The target is a cofilin/actin-depolymerizing factor from Cyclophyllidea, an order of tapeworms. The site combines a helix with a neighboring stretch of loop and the edge of a strand.

Target sequence: MLVGSGQHNPERKIFRFSMVIDTSGVKCSDDCLAKYNELKLKKTCRYILYKIEDQKEIVIDQIGDRNCTFDQFKTELENLEKSARYAVLDFESDSNKSHLLFISWIPDNASVRERMLYASSVDALKSQLTGFKSYLQLNEKSDLTRENFMDSLPVELISIAPRPPL

The starting design, an 85-residue minibinder: SIEVERGLEDMMSQLRKYIAELRAKGSPMLDDAEFMLEPVRRLYAKFMELKAMGQADNPKVRELFEFHRSQWPEAVGRIEASLAQ

This is the structural model for those sequences.
Amino acid sequence: MLVGSGQHNPERKIFRFSMVIDTSGVKCSDDCLAKYNELKLKKTCRYILYKIEDQKEIVIDQIGDRNCTFDQFKTELENLEKSARYAVLDFESDSNKSHLLFISWIPDNASVRERMLYASSVDALKSQLTGFKSYLQLNEKSDLTRENFMDSLPVELISIAPRPPL
Amino acid sequence: SIEVERGLEDMMSQLRKYIAELRAKGSPMLDDAEFMLEPVRRLYAKFMELKAMGQADNPKVRELFEFHRSQWPEAVGRIEASLAQ
């Protein structure tokens, strides 16, 4: 899926699609994009967790209700001490402001095989999804703080109103 | 970008050597070592495609290379421990 303003033609989408870094051969199920778009466009949930099934396919693992707090999201990842996931989170940075974040949870206690699989497959999912304000790779419980998530946001979002993505 | 190219070549060369040793010994680590080689090989192939297009400094390739480099001592250490048994 191409990023940028809506003047792209199909030939440009094909070109950008060929530039996807596919180093594992893992693919996304159709539901991954559909559920993300529901979150992005209609704010139907707070977060989506994705996992790689059978080392071949990214699927939805869990959906967090719109009422889920950051602490509840944090707890879900902390319970995954040896299991990696991807997440999209509509992170509330302060009252009435939220931003879509893409997260790779690749805990240091996961096997080397799982860590390499998830690191190599990020683009298989991330390239299909648009609108993120930042991307975080998180490896241990101490990374799971509101402060770290706030610090990931571009300074333009905090100090100066963000410009639309191109 | 020469750093990424040579780094990936070194990783593949090292893994291929270890795979041969693991296979000769019949080690249970052989399957994991072969699994580790494929993402590195694919990253190298993609890097070479991008280099041919004048895009050797692709940040996604750099990021993934740096991740593999960071994990490499632990991965190799597990293989070496298996070979020592």
């Amino acid at each position: 899926m191409l990023v940028g303003s809506g003047q792209h033609n199909p030939e440009r989408k094909i070109f950008r699609f060929s530039m996807v870094i596919d180093t594992s051969g893992v693919k996304c199920s159709d539901d991954c994009l559909a559920k993300y778009n529901e979150l992005k466009l209609k704010k139907t949930c707070r977060y989506i967790l994705y996992k790689i099934e059978d080392q071949k396919e990214i699927v939805i693992d869990q959906i967090g209700d719109r009422n889920c707090t950051f602490d509840q999201f944090k707890t879900e990842l902390e319970n995954l001490e040896k299991s990696a996931r991807y997440a999209v989170l509509d992170f509330e940075s302060d009252s009435n402001k939220s931003h879509l974040l893409f997260i790779s949870w690749i805990p240091d206690n996961a096997s080397v095989r799982e860590r390499m699989l998830y690191a190599s497959s990020v683009d298989a999912l991330k390239s299909q999804l648009t609108g993120f304000k930042s991307y975080l790779q998180l490896n241990e419980k101490s990374d799971l703080t509101r402060e770290n998530f706030m610090d990931s946001l571009p300074v333009e979002l905090i100090s100066i109103a963000p410009r639309p993505p191109l | 970008s020469i750093e990424v190219e040579r780094g990936l070549e070194d990783m593949m060369s090292q893994l291929r050597k270890y795979i041969a040793e693991l296979r000769a010994k019949g080690s249970p680590m052989l399957d994991d070592a072969e699994f580790m080689l494929e993402p590195v090989r694919r990253l190298y192939a993609k890097f070479m495609e991008l280099k041919a297009m004048g895009q050797a400094d692709n940040p996604k390739v750099r990021e993934l290379f740096e991740f593999h480099r960071s994990q490499w001592p632990e991965a190799v250490g597990r293989i070496e421990a298996s070979l020592a048994q």

All structures and outcomes here are computed predictions, with nothing measured in a lab. The binder's second and third helices face the target, whose helix presents residues from V112 to D123 and whose loop presents M19 to G25.

## Design 1: F67V and R78I

Q: On binder helix 3, F67 rests against target R115, A119 and Q137, while R78 grazes target V112. What do F67V and R78I do together?

A: The pair scores below the starting design and yields no reliable pose. Losing the broad aromatic ring may be responsible, but neither mutation is tested alone.

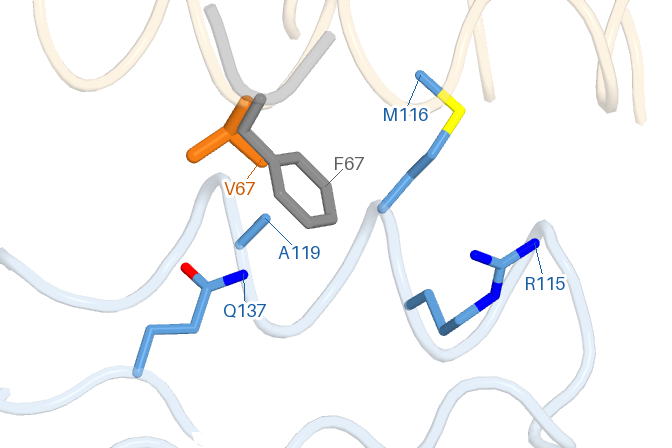
F67V beside target R115, M116, A119 and Q137, with the old side chain gray, the new one orange and target residues blue. Here and below, any dashes link polar atoms that lie close in one sampled model; the text counts only contacts that most of the models share.

## Design 2: H68Y

Q: H68, on binder helix 3, only brushes target M116 and S120. How does H68Y fare?

A: The predicted effect is strongly positive, making this the running best. Y68 lies against target M116 and hydrogen-bonds to T23 and S120, while binder K60 gains a bond to the target's M19 backbone. Tyrosine's longer reach probably lets its hydroxyl bridge the target's loop and helix.

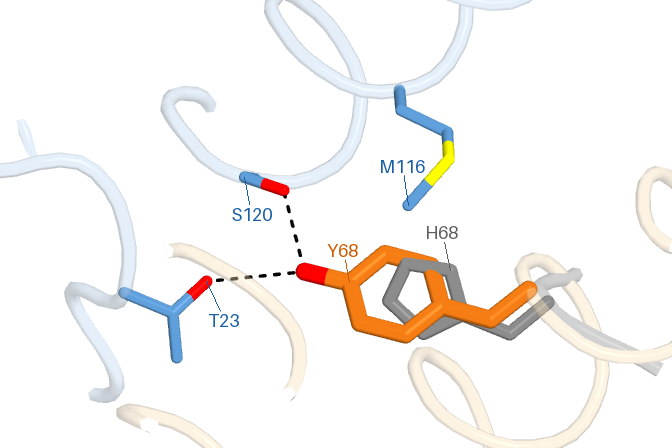
H68Y with target T23, M116 and S120.

## Design 3: F35I and F67Q

Q: F35, on binder helix 2, contacts target Q55, R113 and L117, and binder F67 still meets target R115, A119 and Q137. What follows from F35I with F67Q?

A: This design scores far below the running best and cannot be placed confidently on the target. One or both rings likely supply packing that the smaller replacements cannot.

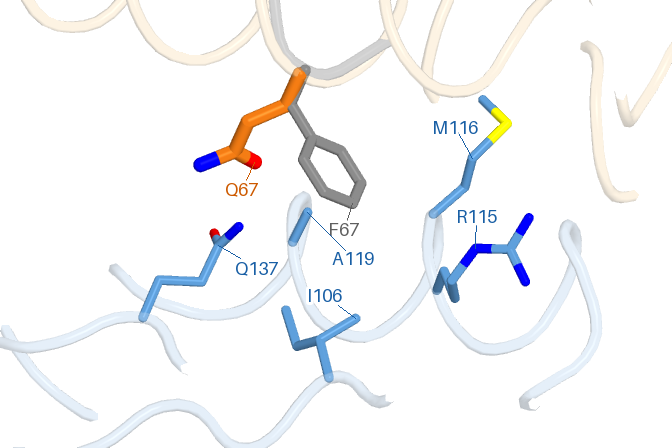
F67Q laid onto the earlier pose, near target I106, R115, M116, A119 and Q137.

## Design 4: P39L

Q: P39 sits within binder helix 2, scarcely reaching target T23, M116 and S120. What does P39L change?

A: It is predicted to boost binding and is carried forward. L39 settles against target S24, M116 and L117, although other binder residues lose contacts with target T23. Leucine plausibly fills space that proline leaves open, and it generally suits a helix better.

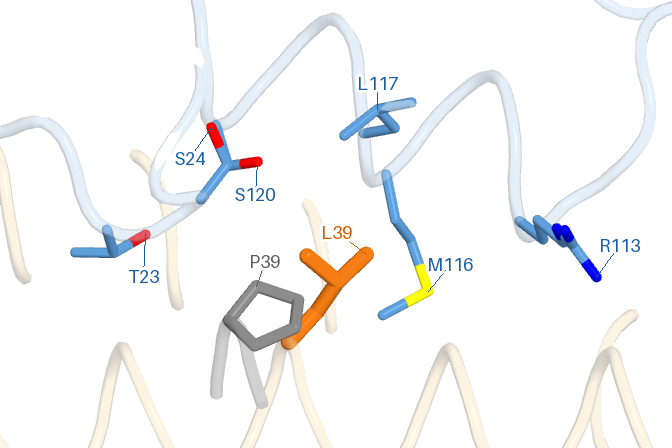
P39L among target T23, S24, R113, M116, L117 and S120.

## Design 5: M36Y and R78Q

Q: M36, on binder helix 2, leans on target V112, R113 and M116, while binder R78 now has no consistent partner. What about M36Y with R78Q?

A: The predicted effect is positive, and both join the running best. Y36 keeps methionine's contacts and adds a hydrogen bond to the target's R113 backbone, while Q78 just skims target V112. Binder R42 also gains a bond to the target's T23 backbone. Tyrosine looks the likelier contributor, but the credit cannot be separated.

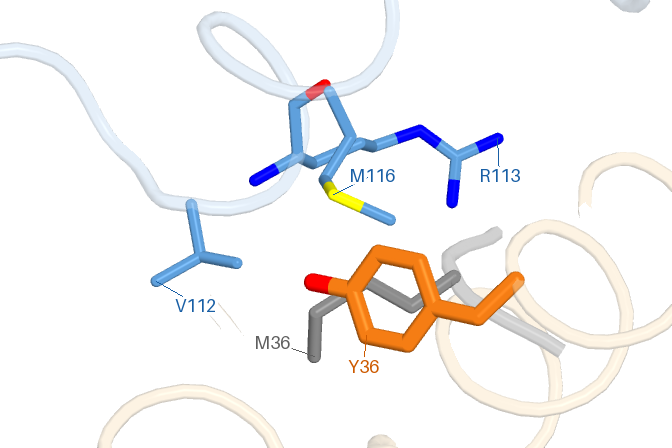
M36Y against target V112, R113 and M116.

## Design 6: E74K

Q: E74, on binder helix 3, touches target V112 and forms a salt bridge with R115. Does reversing its charge with E74K matter?

A: The prediction hardly moves, so E74 stays. Lysine keeps the V112 contact but loses the salt bridge, suggesting that this charge pair contributes little.

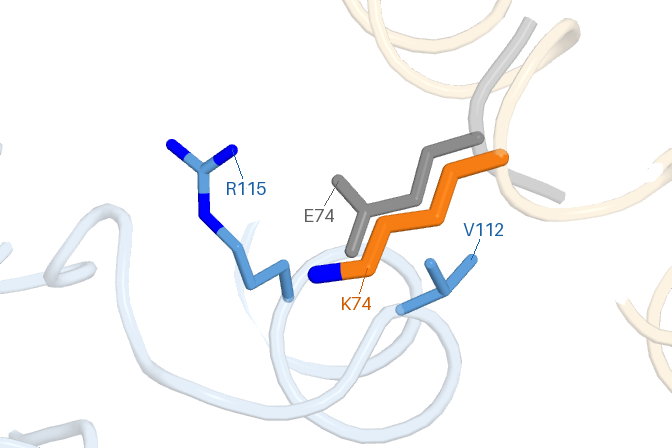
E74K near target V112 and R115.

## Design 7: F35Q and Y68V

Q: Binder F35 covers target R113 and L117, and binder Y68 bonds to target T23 and S120 while resting on M116. How do F35Q and Y68V fare?

A: Together they are predicted to be harmful. Q35 hydrogen-bonds to target R113 but leaves L117, and V68 loses both of tyrosine's bonds. The new polar contacts apparently cannot replace what the rings provide, though each mutation's share is unknown.

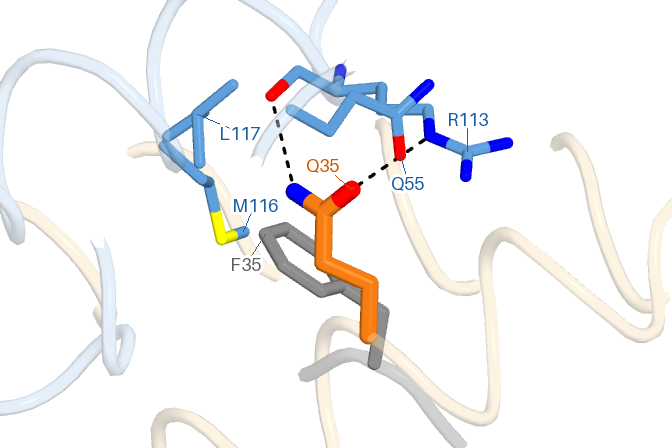
F35Q with target Q55, R113, M116 and L117.

## Design 8: L64G and E74Q

Q: On binder helix 3, L64 sits against target A119 and S120, and E74 pairs with target R115. What happens with L64G and E74Q?

A: The predicted effect is strongly negative. The pose shifts, leaving G64 faintly touching target M19, while Q74 hydrogen-bonds to target R115. Since E74K is tolerated, suspicion falls on glycine, which removes a hydrophobic side chain and tends to loosen helices.

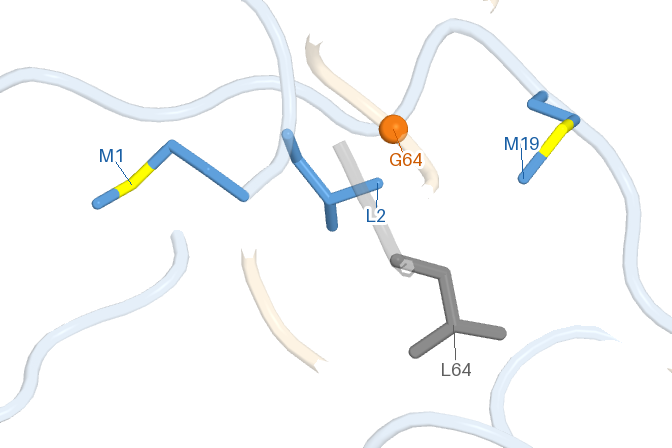
L64G with the old binder laid onto the new pose, near target M1, L2 and M19.

## Design 9: E63H

Q: E63, on binder helix 3, makes glancing contact with target Y135. What does E63H do?

A: It scores level with the running best and is not kept. H63 hydrogen-bonds to target Q137, but a bond at the interface's edge may simply replace one with water.

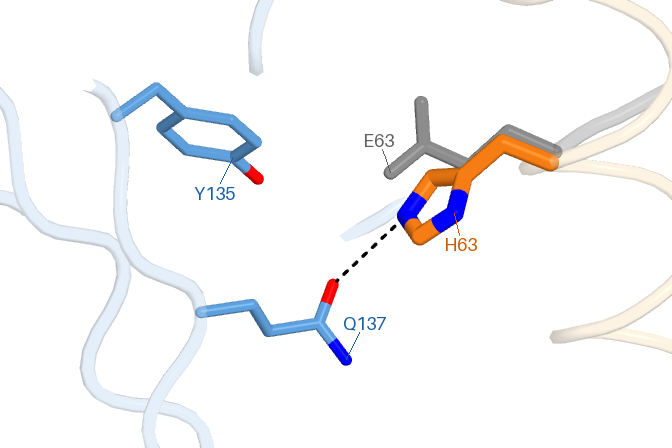
E63H beside target Y135 and Q137.

## Design 10: E49D

Q: E49, on binder helix 2, lies against target M19. Does shortening it with E49D matter?

A: The mutation is predicted to be harmless, with no gain to carry forward. D49 nearly loses M19, while binder K46 picks up target D22. The original contact seems dispensable.

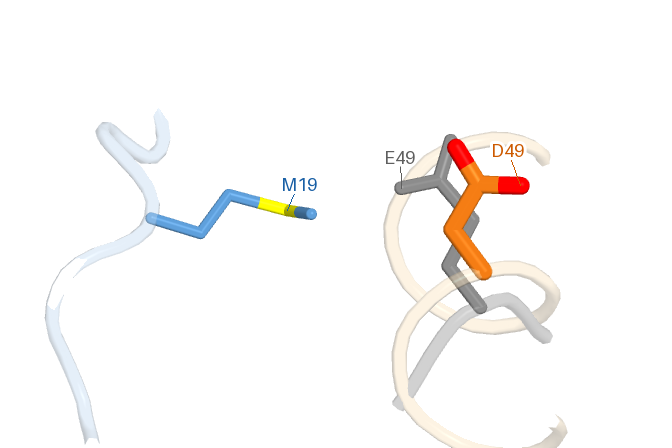
E49D next to target M19.

## Design 11: L39N and N58M

Q: Binder L39 now nestles among target T23, S24, M116 and S120, and N58, in a binder loop, grazes target I21. What comes of L39N with N58M?

A: The pair is predicted to diminish binding. N39 trades leucine's packing for a hydrogen bond to target S120, M58 finds no steady partner, and bonds to the target backbone disappear elsewhere. Position 39 may need nonpolar bulk, although N58M could also contribute.

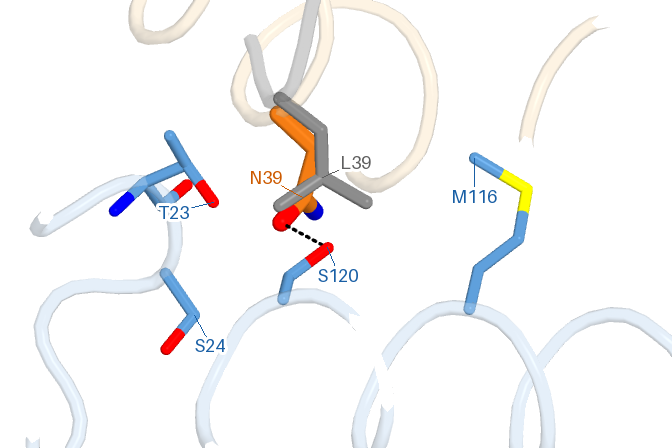
L39N among target T23, S24, M116 and S120.

## Design 12: K46A

Q: K46, on binder helix 2, runs along target M19 and I21 and hydrogen-bonds to the V20 backbone. What is the effect of K46A?

A: The predicted effect is neutral, and the running best stands. Alanine retains only faint contact with M19 and I21, so lysine's interactions probably add little overall.

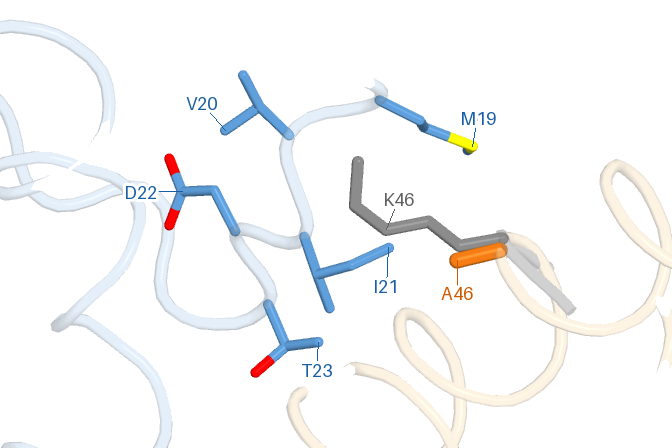
K46A beside the target loop from M19 to T23.

## Design 13: K46R and E49D

Q: Binder K46 and E49 both touch target M19, and the lysine also reaches target V20 and I21. How does K46R combine with E49D?

A: The design scores about the same as the running best, and neither mutation stays. R46 keeps target M19 and bonds to the D22 backbone, while D49 again draws away from M19. These loop contacts appear interchangeable.

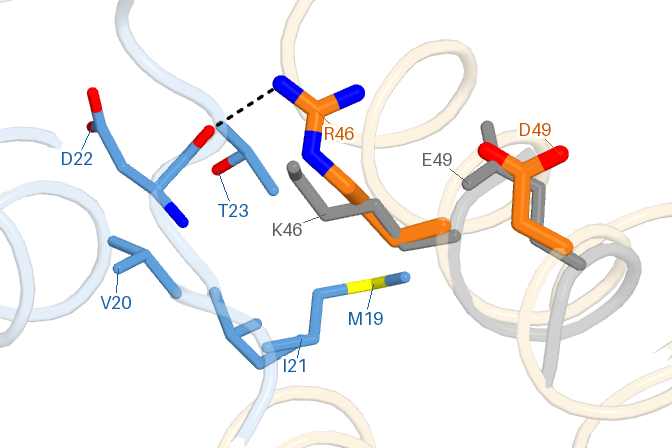
K46R and E49D along target M19 to T23.

## Design 14: D32E and K60Y

Q: D32, on binder helix 2, forms a salt bridge with target R113. K60, on helix 3, forms another with target D123 and touches I21. What do D32E and K60Y bring?

A: Their predicted effect is negative. E32 preserves its bridge, whereas Y60 keeps I21 but loses D123, and binder Y36 and R42 lose bonds to the target backbone. The missing positive charge is a plausible cause, though it is not isolated.

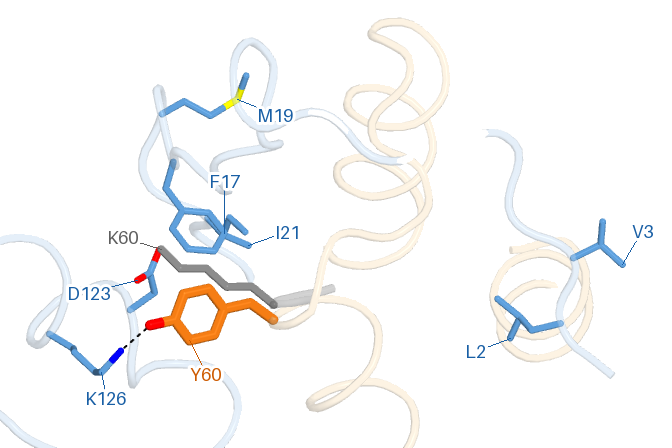
K60Y with nearby target residues, including M19, I21, D123 and K126.

## Design 15: K46Y

Q: Binder K46 contacts target M19, V20 and I21. What does a ring do here, in K46Y?

A: Predicted binding is essentially unchanged, so lysine remains. Y46 spreads across target M19, I21, D22 and T23 and bonds to the D22 backbone. The wider contact does not explain the flat result, but alanine and arginine fare the same.

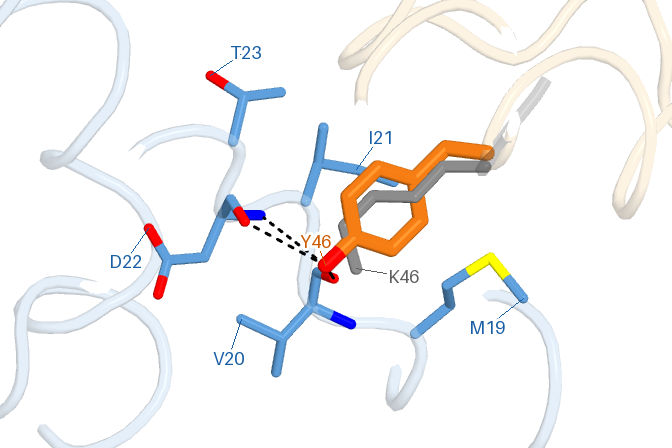
K46Y against target M19 to T23.

## Design 16: R42K

Q: R42, on binder helix 2, rests on target T23 and hydrogen-bonds to the T23 and S24 backbone. How does R42K compare?

A: It is predicted to be harmless but is not adopted. K42 keeps the packing without the hydrogen bonds, and binder D31 gains a salt bridge with target R113. The lost bonds may be minor, or offset by that gain.

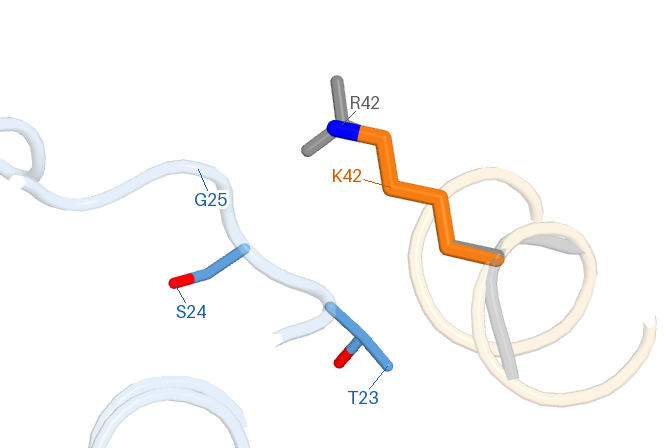
R42K near target T23, S24 and G25.

## Design 17: A56P

Q: A56 lies in a binder loop with no lasting target contact. What does A56P do?

A: It roughly ties with the running best, which stays unchanged. P56 also lacks a target partner, and the loop seems to accommodate its rigidity.

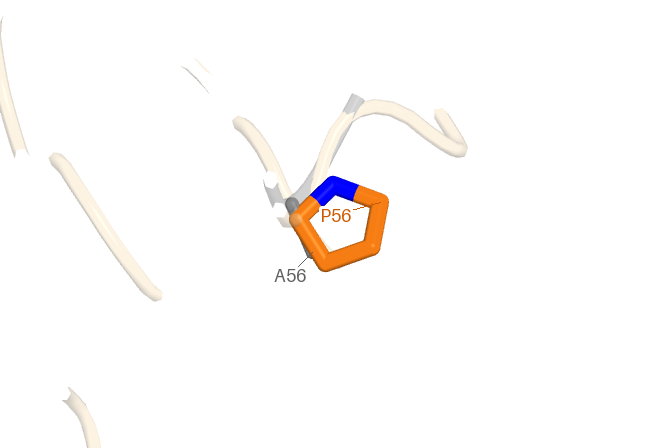
A56P, with no target residue close enough to draw.

## What the target wants

The overall best is design 5, which carries M36Y, P39L, H68Y and R78Q. It scores far above the start, and its interface is predicted with confidence.

Final sequence: SIEVERGLEDMMSQLRKYIAELRAKGSPMLDDAEFYLELVRRLYAKFMELKAMGQADNPKVRELFEFYRSQWPEAVGQIEASLAQ

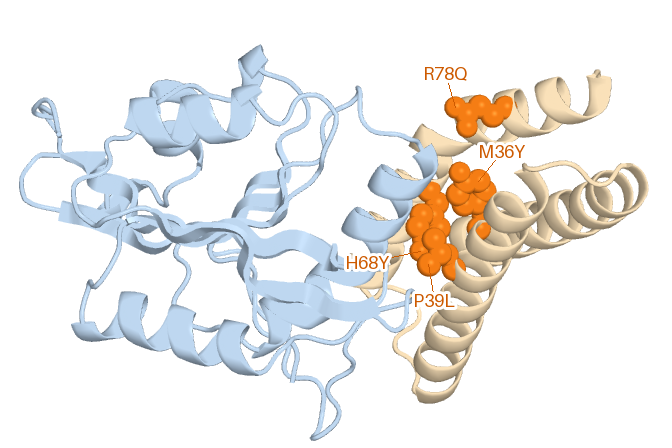
The final complex, with the target pale blue, the binder pale orange and side chains that differ from the start as orange spheres.

The predictions favor filling the space between the target's loop at T23 and its helix at M116 and S120. The clearest evidence, from single mutations, supports a hydrogen-bonding tyrosine at binder position 68 and a leucine at 39.

Paired mutations, which are less decisive, favor aromatic rings at binder positions 35, 36 and 67 along the target helix, leucine at 64 against target A119 and S120, and lysine at 60 opposite target D123. Binder positions 42, 46, 49, 56, 63 and 74 tolerate the replacements tried without benefit. The predictions argue against swapping the central rings and leucines for small or polar side chains, even when the swap offers a new hydrogen bond.